Researcher: The target is a LIM domain protein from Strongyloidea, possibly just one domain of it: MSIISCSGKYYCGRHFADQQYPRCAGCDELIFAREYTFAEEKSWHFDHFACFKCDFRLGGHRYMTKNDNPHCINCYMKHFAKNCDTCGKKIGPDEKRLNYQEFHWHATKECFHCRQCNKDLIGSKFIFKDHHLFCSSQCKTDFQKQKKS

The starting design is a 93-residue minibinder: PPEEEYREAERIMDEVIEEYKKRGMLEPPRKEEPEELGEEEVYELAEEYNREFVIRTVLQDLFKRLQRAGISPAVVRVINSKLMRRLRRILYQ

The predicted pose of the binder on its target:
């Protein structure tokens, strides 16, 4: 590392260059490329910020962090996304959801509705009993009677 | 001058925050409120996005804008850290 003079002061080349160029957290080299990635409060060569599971290059793409490691959306969906308790399909990170205790639902009328009468429950009080959503005690009671008969 | 660059970067950060607020993606956490009404009845739930996804999405948008505006790496680091803290304060109160 050479010594660099700037305004009559001396700096080591690494210290001076860190003020001018980002340093890649992946390889610990300066990034001279015009494009780079800033993610997780660090700078990265475009090809050095990658999905922990599949090595997909994440520069310029949306990603998730899980267990302190970056993941592409596909790997996140495969390994970490929660399932909707109505439709059984995974809830994407870009989808609105409703959470209650350990249960999760897509925030859509197709997934968050009364089990008995199909009333949309988004934005409403509801009853949750035996893994079923109801708009009222009457619908719960009606559902229970139908099951017994 | 550095102060001028910093002020421009903060303006960009504020613009990004306001845009995502208008999209409804920076809503405060649902207030923990009294227990269930009776054994089964639940207060209405707030629709929410995945908070960590929102944080990463907003920070990526900020970075693209800062880079397009020619903001230096040193200022990028400062402004990114500032936005990260602010987003966490908004989303995880």
């Amino acid at each position: 590392m050479s010594i660099i003079s700037c305004s009559g002061k001396y700096y080591c080349g690494r210290h001076f260059a860190d003020q001018q160029y980002p340093r890649c957290a992946g390889c610990d080299e300066l990034i001279f490329a015009r494009e780079y990635t800033f993610a997780e409060e660090k700078s990265w060569h475009f090809d050095h910020f990658a999905c922990f599971k599949c090595d997909f290059r994440l520069g310029g793409h949306r990603y998730m962090t899980k267990n302190d490691n970056p993941h592409c959306i596909n790997c996140y969906m495969k390994h970490f996304a929660k399932n909707c308790d109505t439709c059984g399909k995974k809830i994407g990170p870009d989808e609105k959801r409703l959470n209650y205790q350990e249960f999760h639902w897509h925030a859509t009328k197709e997934c968050f509705h009364c089990r008995q009468c199909n009333k949309d429950l988004i934005g409403s009080k509801f009853i949750f009993k035996d893994h079923h959503l109801f708009c009222s005690s009457q619908c719960k009671t009606d559902f229970q009677k139908q099951k017994k008969s | 001058p550095p102060e001028e660059e910093y002020r421009e970067a903060e303006r960009i950060m504020d613009e990004v925050i306001e845009e995502y607020k208008k999209r409804g993606m920076l809503e405060p956490p649902r207030k923990e409120e009294p227990e269930e009404l009776g054994e089964e009845e639940v207060y209405e739930l707030a629709e929410e996005y995945n908070r960590e996804f929102v944080i990463r999405t907003v920070l990526q948008d900020l970075f693209k804008r800062l880079q397009r505006a020619g903001i230096s790496p040193a200022v990028v680091r400062v402004i990114n850290s500032k936005l990260m803290r602010r987003l966490r304060r908004i989303l995880y109160q």

How does it sit?

Modeller: All structures and binding outcomes here are computational estimates, not measurements. The binder's second strand pairs with target Phe126 and Phe128, and the following loop runs along target Lys96 to Asn99. Its second helix crosses target His61 to Thr65, and its third rests on target Phe38.

Researcher: What happens with alanine in place of Arg56 and aspartate in place of Val76, in the second and third helices?

Modeller: Predicted binding is greatly reduced. Alanine loses Arg56's salt bridge to target Glu40 and hydrogen bond to target Thr65. Aspartate gives up valine's packing on target Phe38, a ring ill suited to negative charge.

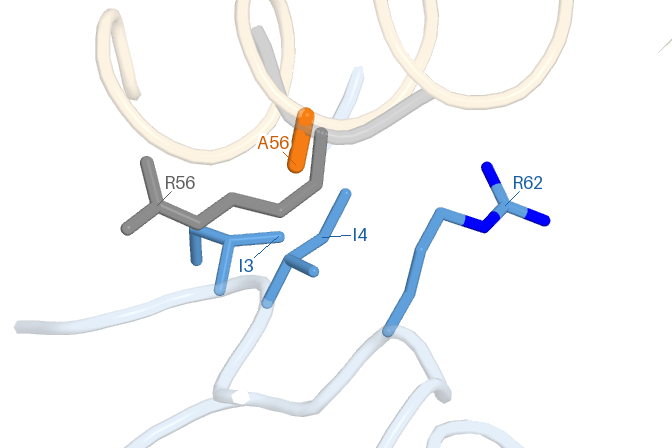
Alanine in place of Arg56 near target Arg62, with the old binder overlaid on the new pose (old side chain gray, new orange, target blue). The close-ups each come from a single predicted structure, whose polar contacts are dashed; some don't hold up in repeat predictions, and the text doesn't count them.

Researcher: And isoleucine in place of Glu36, in the first strand, with asparagine in place of Phe53, in the second helix?

Modeller: Predicted binding is sharply reduced, and no reliable pose emerges. Glu36 hydrogen-bonds to target Tyr100 and Gln101, which isoleucine's side chain cannot do. Phe53 nestles among target Arg62, Met64, Pro93 and Asp94, where asparagine probably offers too little nonpolar surface.

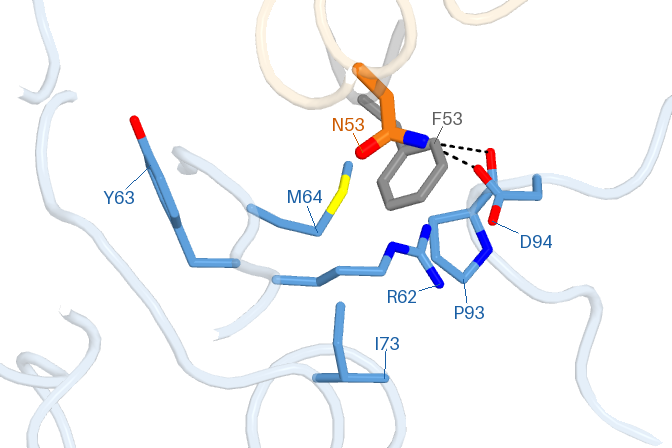
Asparagine in place of Phe53, with target Met64 and Pro93.

Researcher: What about histidine in place of Phe53 and leucine in place of Val76?

Modeller: Predicted binding is much reduced, with the binder's placement uncertain. Histidine is more polar than phenylalanine, and leucine may crowd target Phe38. Either could be responsible.

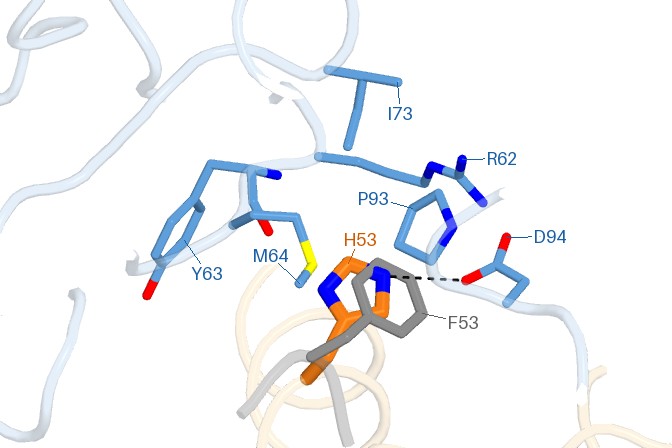
Histidine in place of Phe53, with target Arg62 and Met64.

Researcher: Histidine in place of Gln60, in the second helix, and valine in place of Asn80, in the third?

Modeller: That pair reduces predicted binding. Histidine touches target Gly60 but loses glutamine's hydrogen bond to the target His61 backbone and its packing on target Tyr63. Valine still meets target Phe38. The bond to target Phe126 also shifts from binder Val42 to Tyr43.

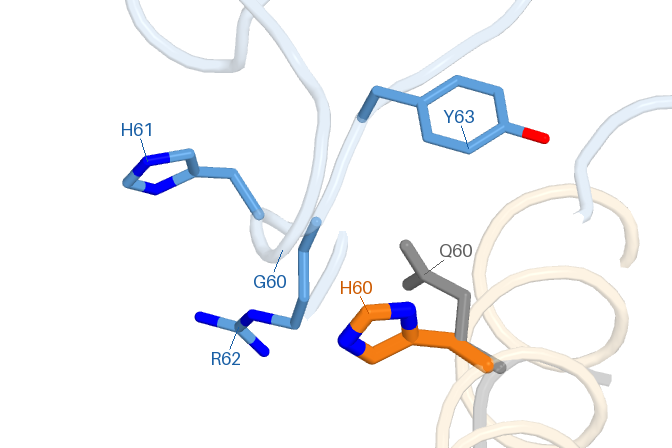
Histidine in place of Gln60, with target Gly60 to Tyr63.

Researcher: How about glutamate in place of Phe53 with tyrosine in place of Gln60?

Modeller: Predicted binding is heavily reduced, without a dependable pose. Glutamate would bring negative charge near target Asp94, and tyrosine may be too bulky to reproduce glutamine's hydrogen bond.

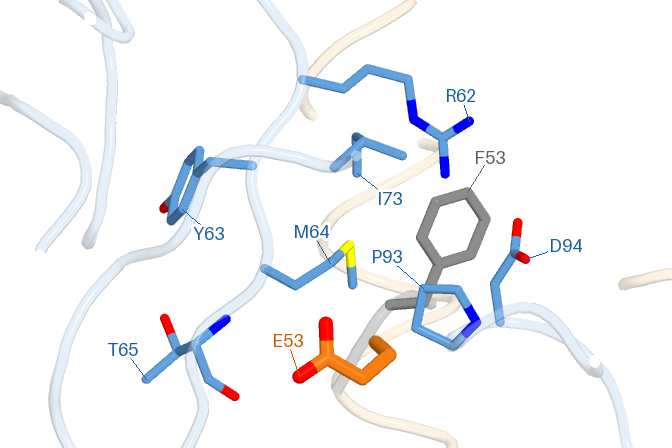
Glutamate in place of Phe53, with target Arg62 and Asp94.

Researcher: Arginine in place of Glu48, in the loop, and alanine in place of Pro73, in the third helix?

Modeller: The design has greatly reduced predicted binding and no settled pose. Glu48 hydrogen-bonds to target Asn99 and the target Arg97 backbone, so a positive charge there may be repelled. Alanine also removes the ring resting on target Pro22.

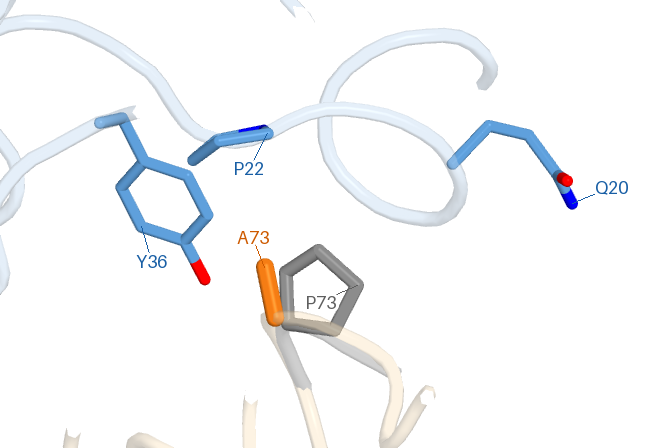
Alanine in place of Pro73, overlaid on the earlier pose, with target Pro22 and Tyr36.

Researcher: In the second strand, what of arginine in place of Glu40 and leucine in place of Val42?

Modeller: Predicted binding is reduced. Leucine keeps valine's contacts and adds target Phe128. Arginine, however, loses the salt bridges to target Lys129 and Lys140 and the backbone bond to target Phe128, making charge reversal the likelier cause.

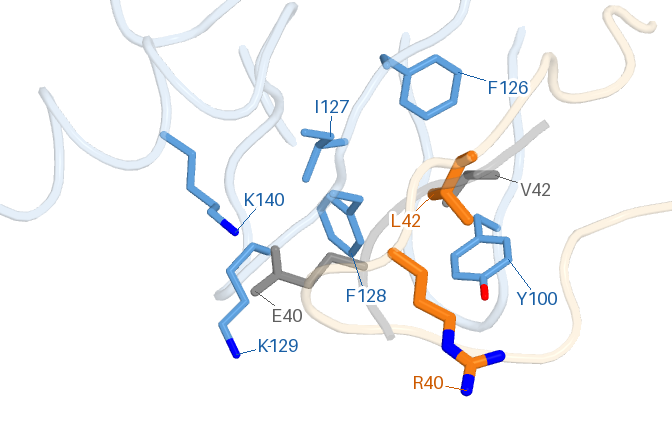
Arginine in place of Glu40 and leucine in place of Val42, with target Phe126 to Lys129 and Lys140.

Researcher: Tryptophan in place of Val42, plus histidine in place of Ser81 in the third helix?

Modeller: These leave predicted binding far reduced and the pose unresolved. Tryptophan may not fit where valine lies against target Tyr100 and Phe126. Ser81 only grazes target Glu41, so histidine's part is unclear.

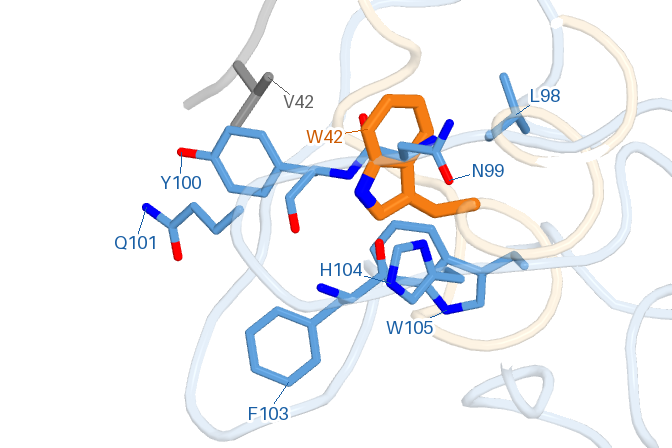
Tryptophan in place of Val42, overlaid on the earlier pose, with target Tyr100 and Trp105.

Researcher: What about aspartate in place of Glu48 and glutamine in place of Asn80?

Modeller: Predicted binding is reduced. Aspartate keeps the bonds to target Arg97 and Asn99, and glutamine still lies on target Phe38, so the contacts do not explain the drop.

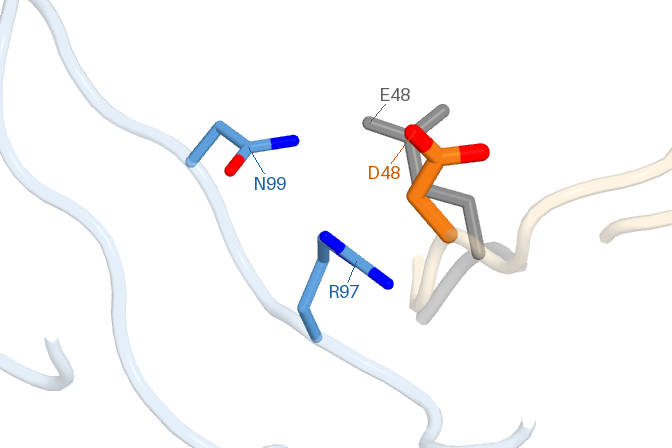
Aspartate in place of Glu48, with target Arg97 and Asn99.

Researcher: Tyrosine in place of Ala46, in the loop, and aspartate in place of Thr57, in the second helix?

Modeller: Predicted binding is improved, and this design becomes the running best, carrying both changes forward. Threonine only brushes target Arg62, whereas aspartate forms a salt bridge with it. Tyrosine, like alanine, just skims target Arg97 and Leu98. The charge pair is the plausible cause, though it is never tested alone.

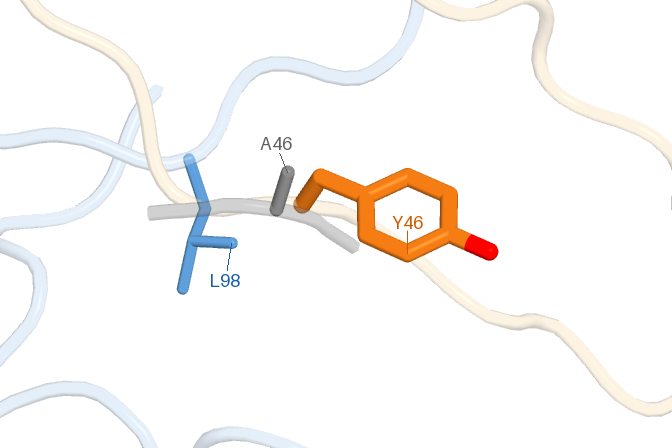
Tyrosine in place of Ala46, with target Leu98.

Researcher: On that design, what about tyrosine in place of Glu41, in the second strand, and tryptophan in place of Asn50, in the loop?

Modeller: Against the running best, predicted binding is sharply reduced, with no trustworthy pose. Binder Glu41 hardly meets target Phe126 and Ile127, while Asn50 sits against target Pro93. Large rings may crowd either spot.

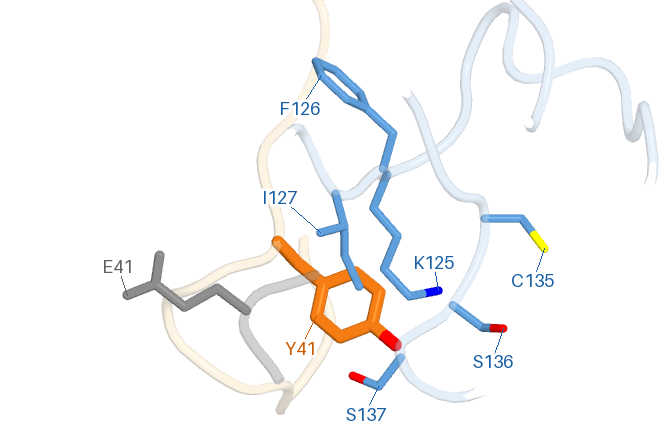
Tyrosine in place of Glu41, with target Phe126 and Ile127.

Researcher: Tryptophan in place of Glu47, in the loop, with leucine in place of Phe53?

Modeller: Predicted binding is greatly reduced. Tryptophan makes no lasting contact, forfeiting glutamate's salt bridge to target Lys96 and packing on target Leu98 and Ala107. Leucine keeps phenylalanine's partners, which suggests, without proving, that the loop change costs more.

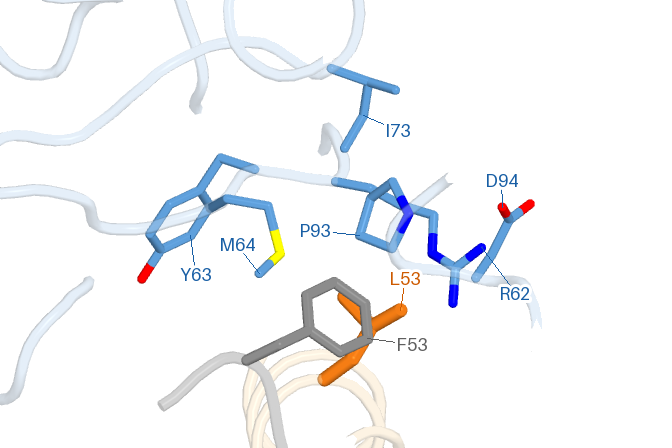
Leucine in place of Phe53, with target Met64 and Pro93.

Researcher: And tryptophan in place of Tyr43, in the second strand, with histidine in place of Lys64, in the second helix?

Modeller: Here predicted binding is reduced. In the running best, Tyr43 lies among target Tyr100, Phe126 and Phe128 and bonds to the Phe126 backbone. Tryptophan, perhaps too large, reaches only target Lys125, and binder Glu47's salt bridge also goes. Histidine loses just a faint touch on target Gly60.

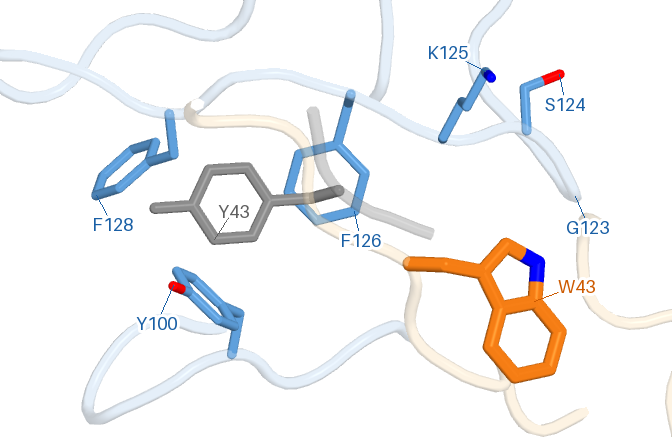
Tryptophan in place of Tyr43, with target Tyr100, Lys125 and Phe126.

Researcher: Asparagine in place of Arg56 and glycine in place of Asn80?

Modeller: Predicted binding is much reduced. Shorter and neutral, asparagine keeps target Tyr63 but loses arginine's bonds to target Glu40 and Thr65. Glycine nearly abandons target Phe38 and may loosen the helix.

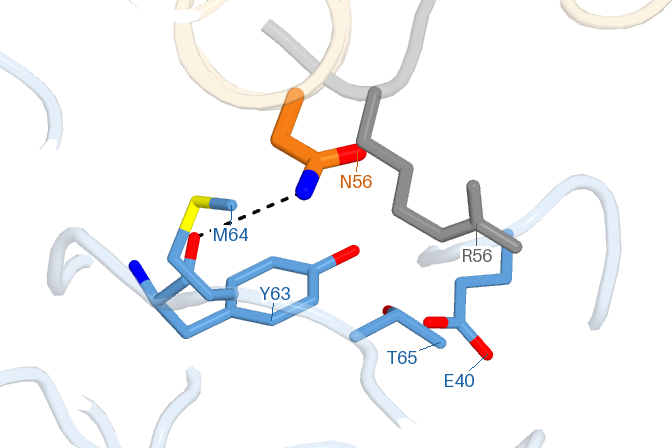
Asparagine in place of Arg56, with target Glu40, Tyr63 and Thr65.

Researcher: What of aspartate in place of Tyr43 and valine in place of Pro73?

Modeller: The result is heavily reduced predicted binding and an undetermined pose. Aspartate would put a charge in the target's aromatic cluster, and valine may not match proline's fit against target Pro22 and Tyr36.

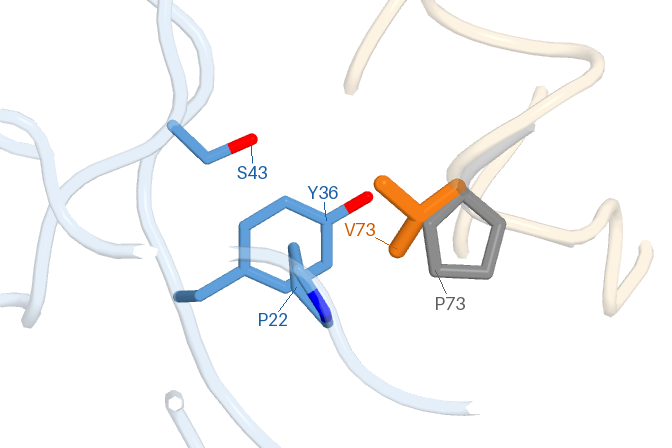
Valine in place of Pro73, overlaid on the earlier pose, with target Pro22 and Tyr36.

Researcher: Arginine in place of Glu44, in the loop, and glutamate in place of Ala74, in the third helix?

Modeller: With these, predicted binding is improved, and both join the running best. Glu44 only grazes target Lys125 and Phe126, while arginine hydrogen-bonds to the target Gly123 backbone despite Lys125's like charge nearby. Binder Leu45 gains a backbone bond to that glycine and packs on target Phe112, and binder Tyr43 hydrogen-bonds to target Tyr100. Neither residue at 74 holds a contact, so a better seated loop is the likely, though unisolated, cause.

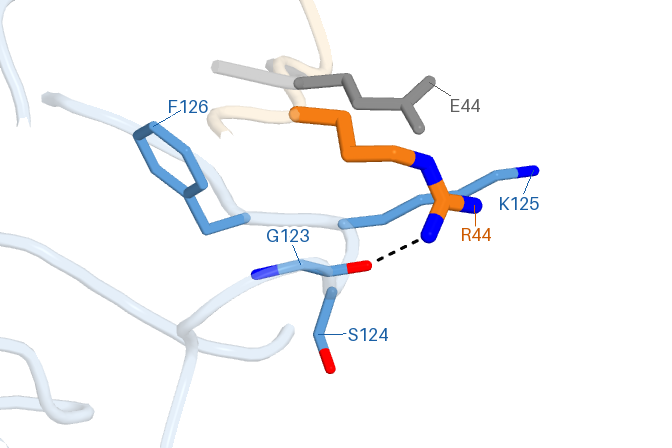
Arginine in place of Glu44, with target Gly123 and Lys125.

Researcher: Leucine in place of Val42 with glutamine in place of Glu47?

Modeller: Predicted binding is reduced. Leucine keeps target Lys125 and adds target Ile127, and glutamine adds target Ala107 and Ile122. But neutral glutamine loses the salt bridge to target Lys96, and binder Leu45's bond to target Gly123 disappears. Extra packing apparently does not compensate.

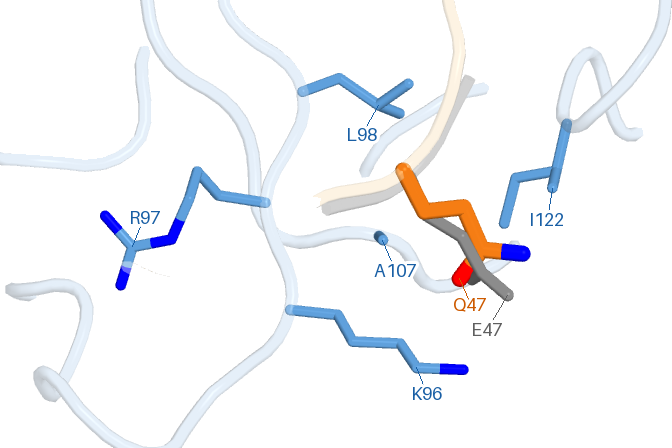
Glutamine in place of Glu47, with target Lys96, Ala107 and Ile122.

Researcher: Which design is best overall?

Modeller: The one carrying Arg44, Tyr46, Asp57 and Glu74. Its predicted binding is greatly improved over the start, and its modelled interface is confident.

Its sequence is: PPEEEYREAERIMDEVIEEYKKRGMLEPPRKEEPEELGEEEVYRLYEEYNREFVIRDVLQDLFKRLQRAGISPEVVRVINSKLMRRLRRILYQ

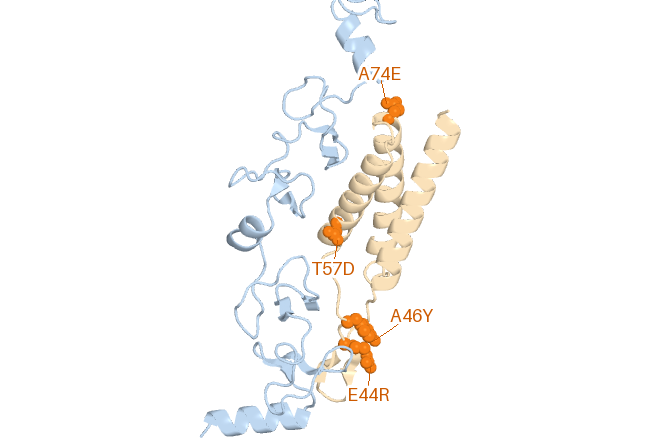
The final complex, target pale blue and binder pale orange, with changed side chains as orange spheres.

Researcher: So what does this target want?

Modeller: Changes come in pairs, so single positions remain inferences. The predictions favor matched charges: binder Glu40, Glu47 and Asp57 facing target Lys140, Lys96 and Arg62, and binder Arg56 facing target Glu40. They favor hydrogen bonds from binder Arg44, Leu45, Glu48 and Gln60 to the target backbone. For packing, they favor binder Tyr43 in the aromatic cluster, Phe53 against target Met64 and Pro93, Pro73 against target Pro22, and Phe63, Val76 and Asn80 around target Phe38. They disfavor removing or reversing paired charges, putting polar side chains at binder positions 43 and 53, and introducing tryptophan along the second strand and loop.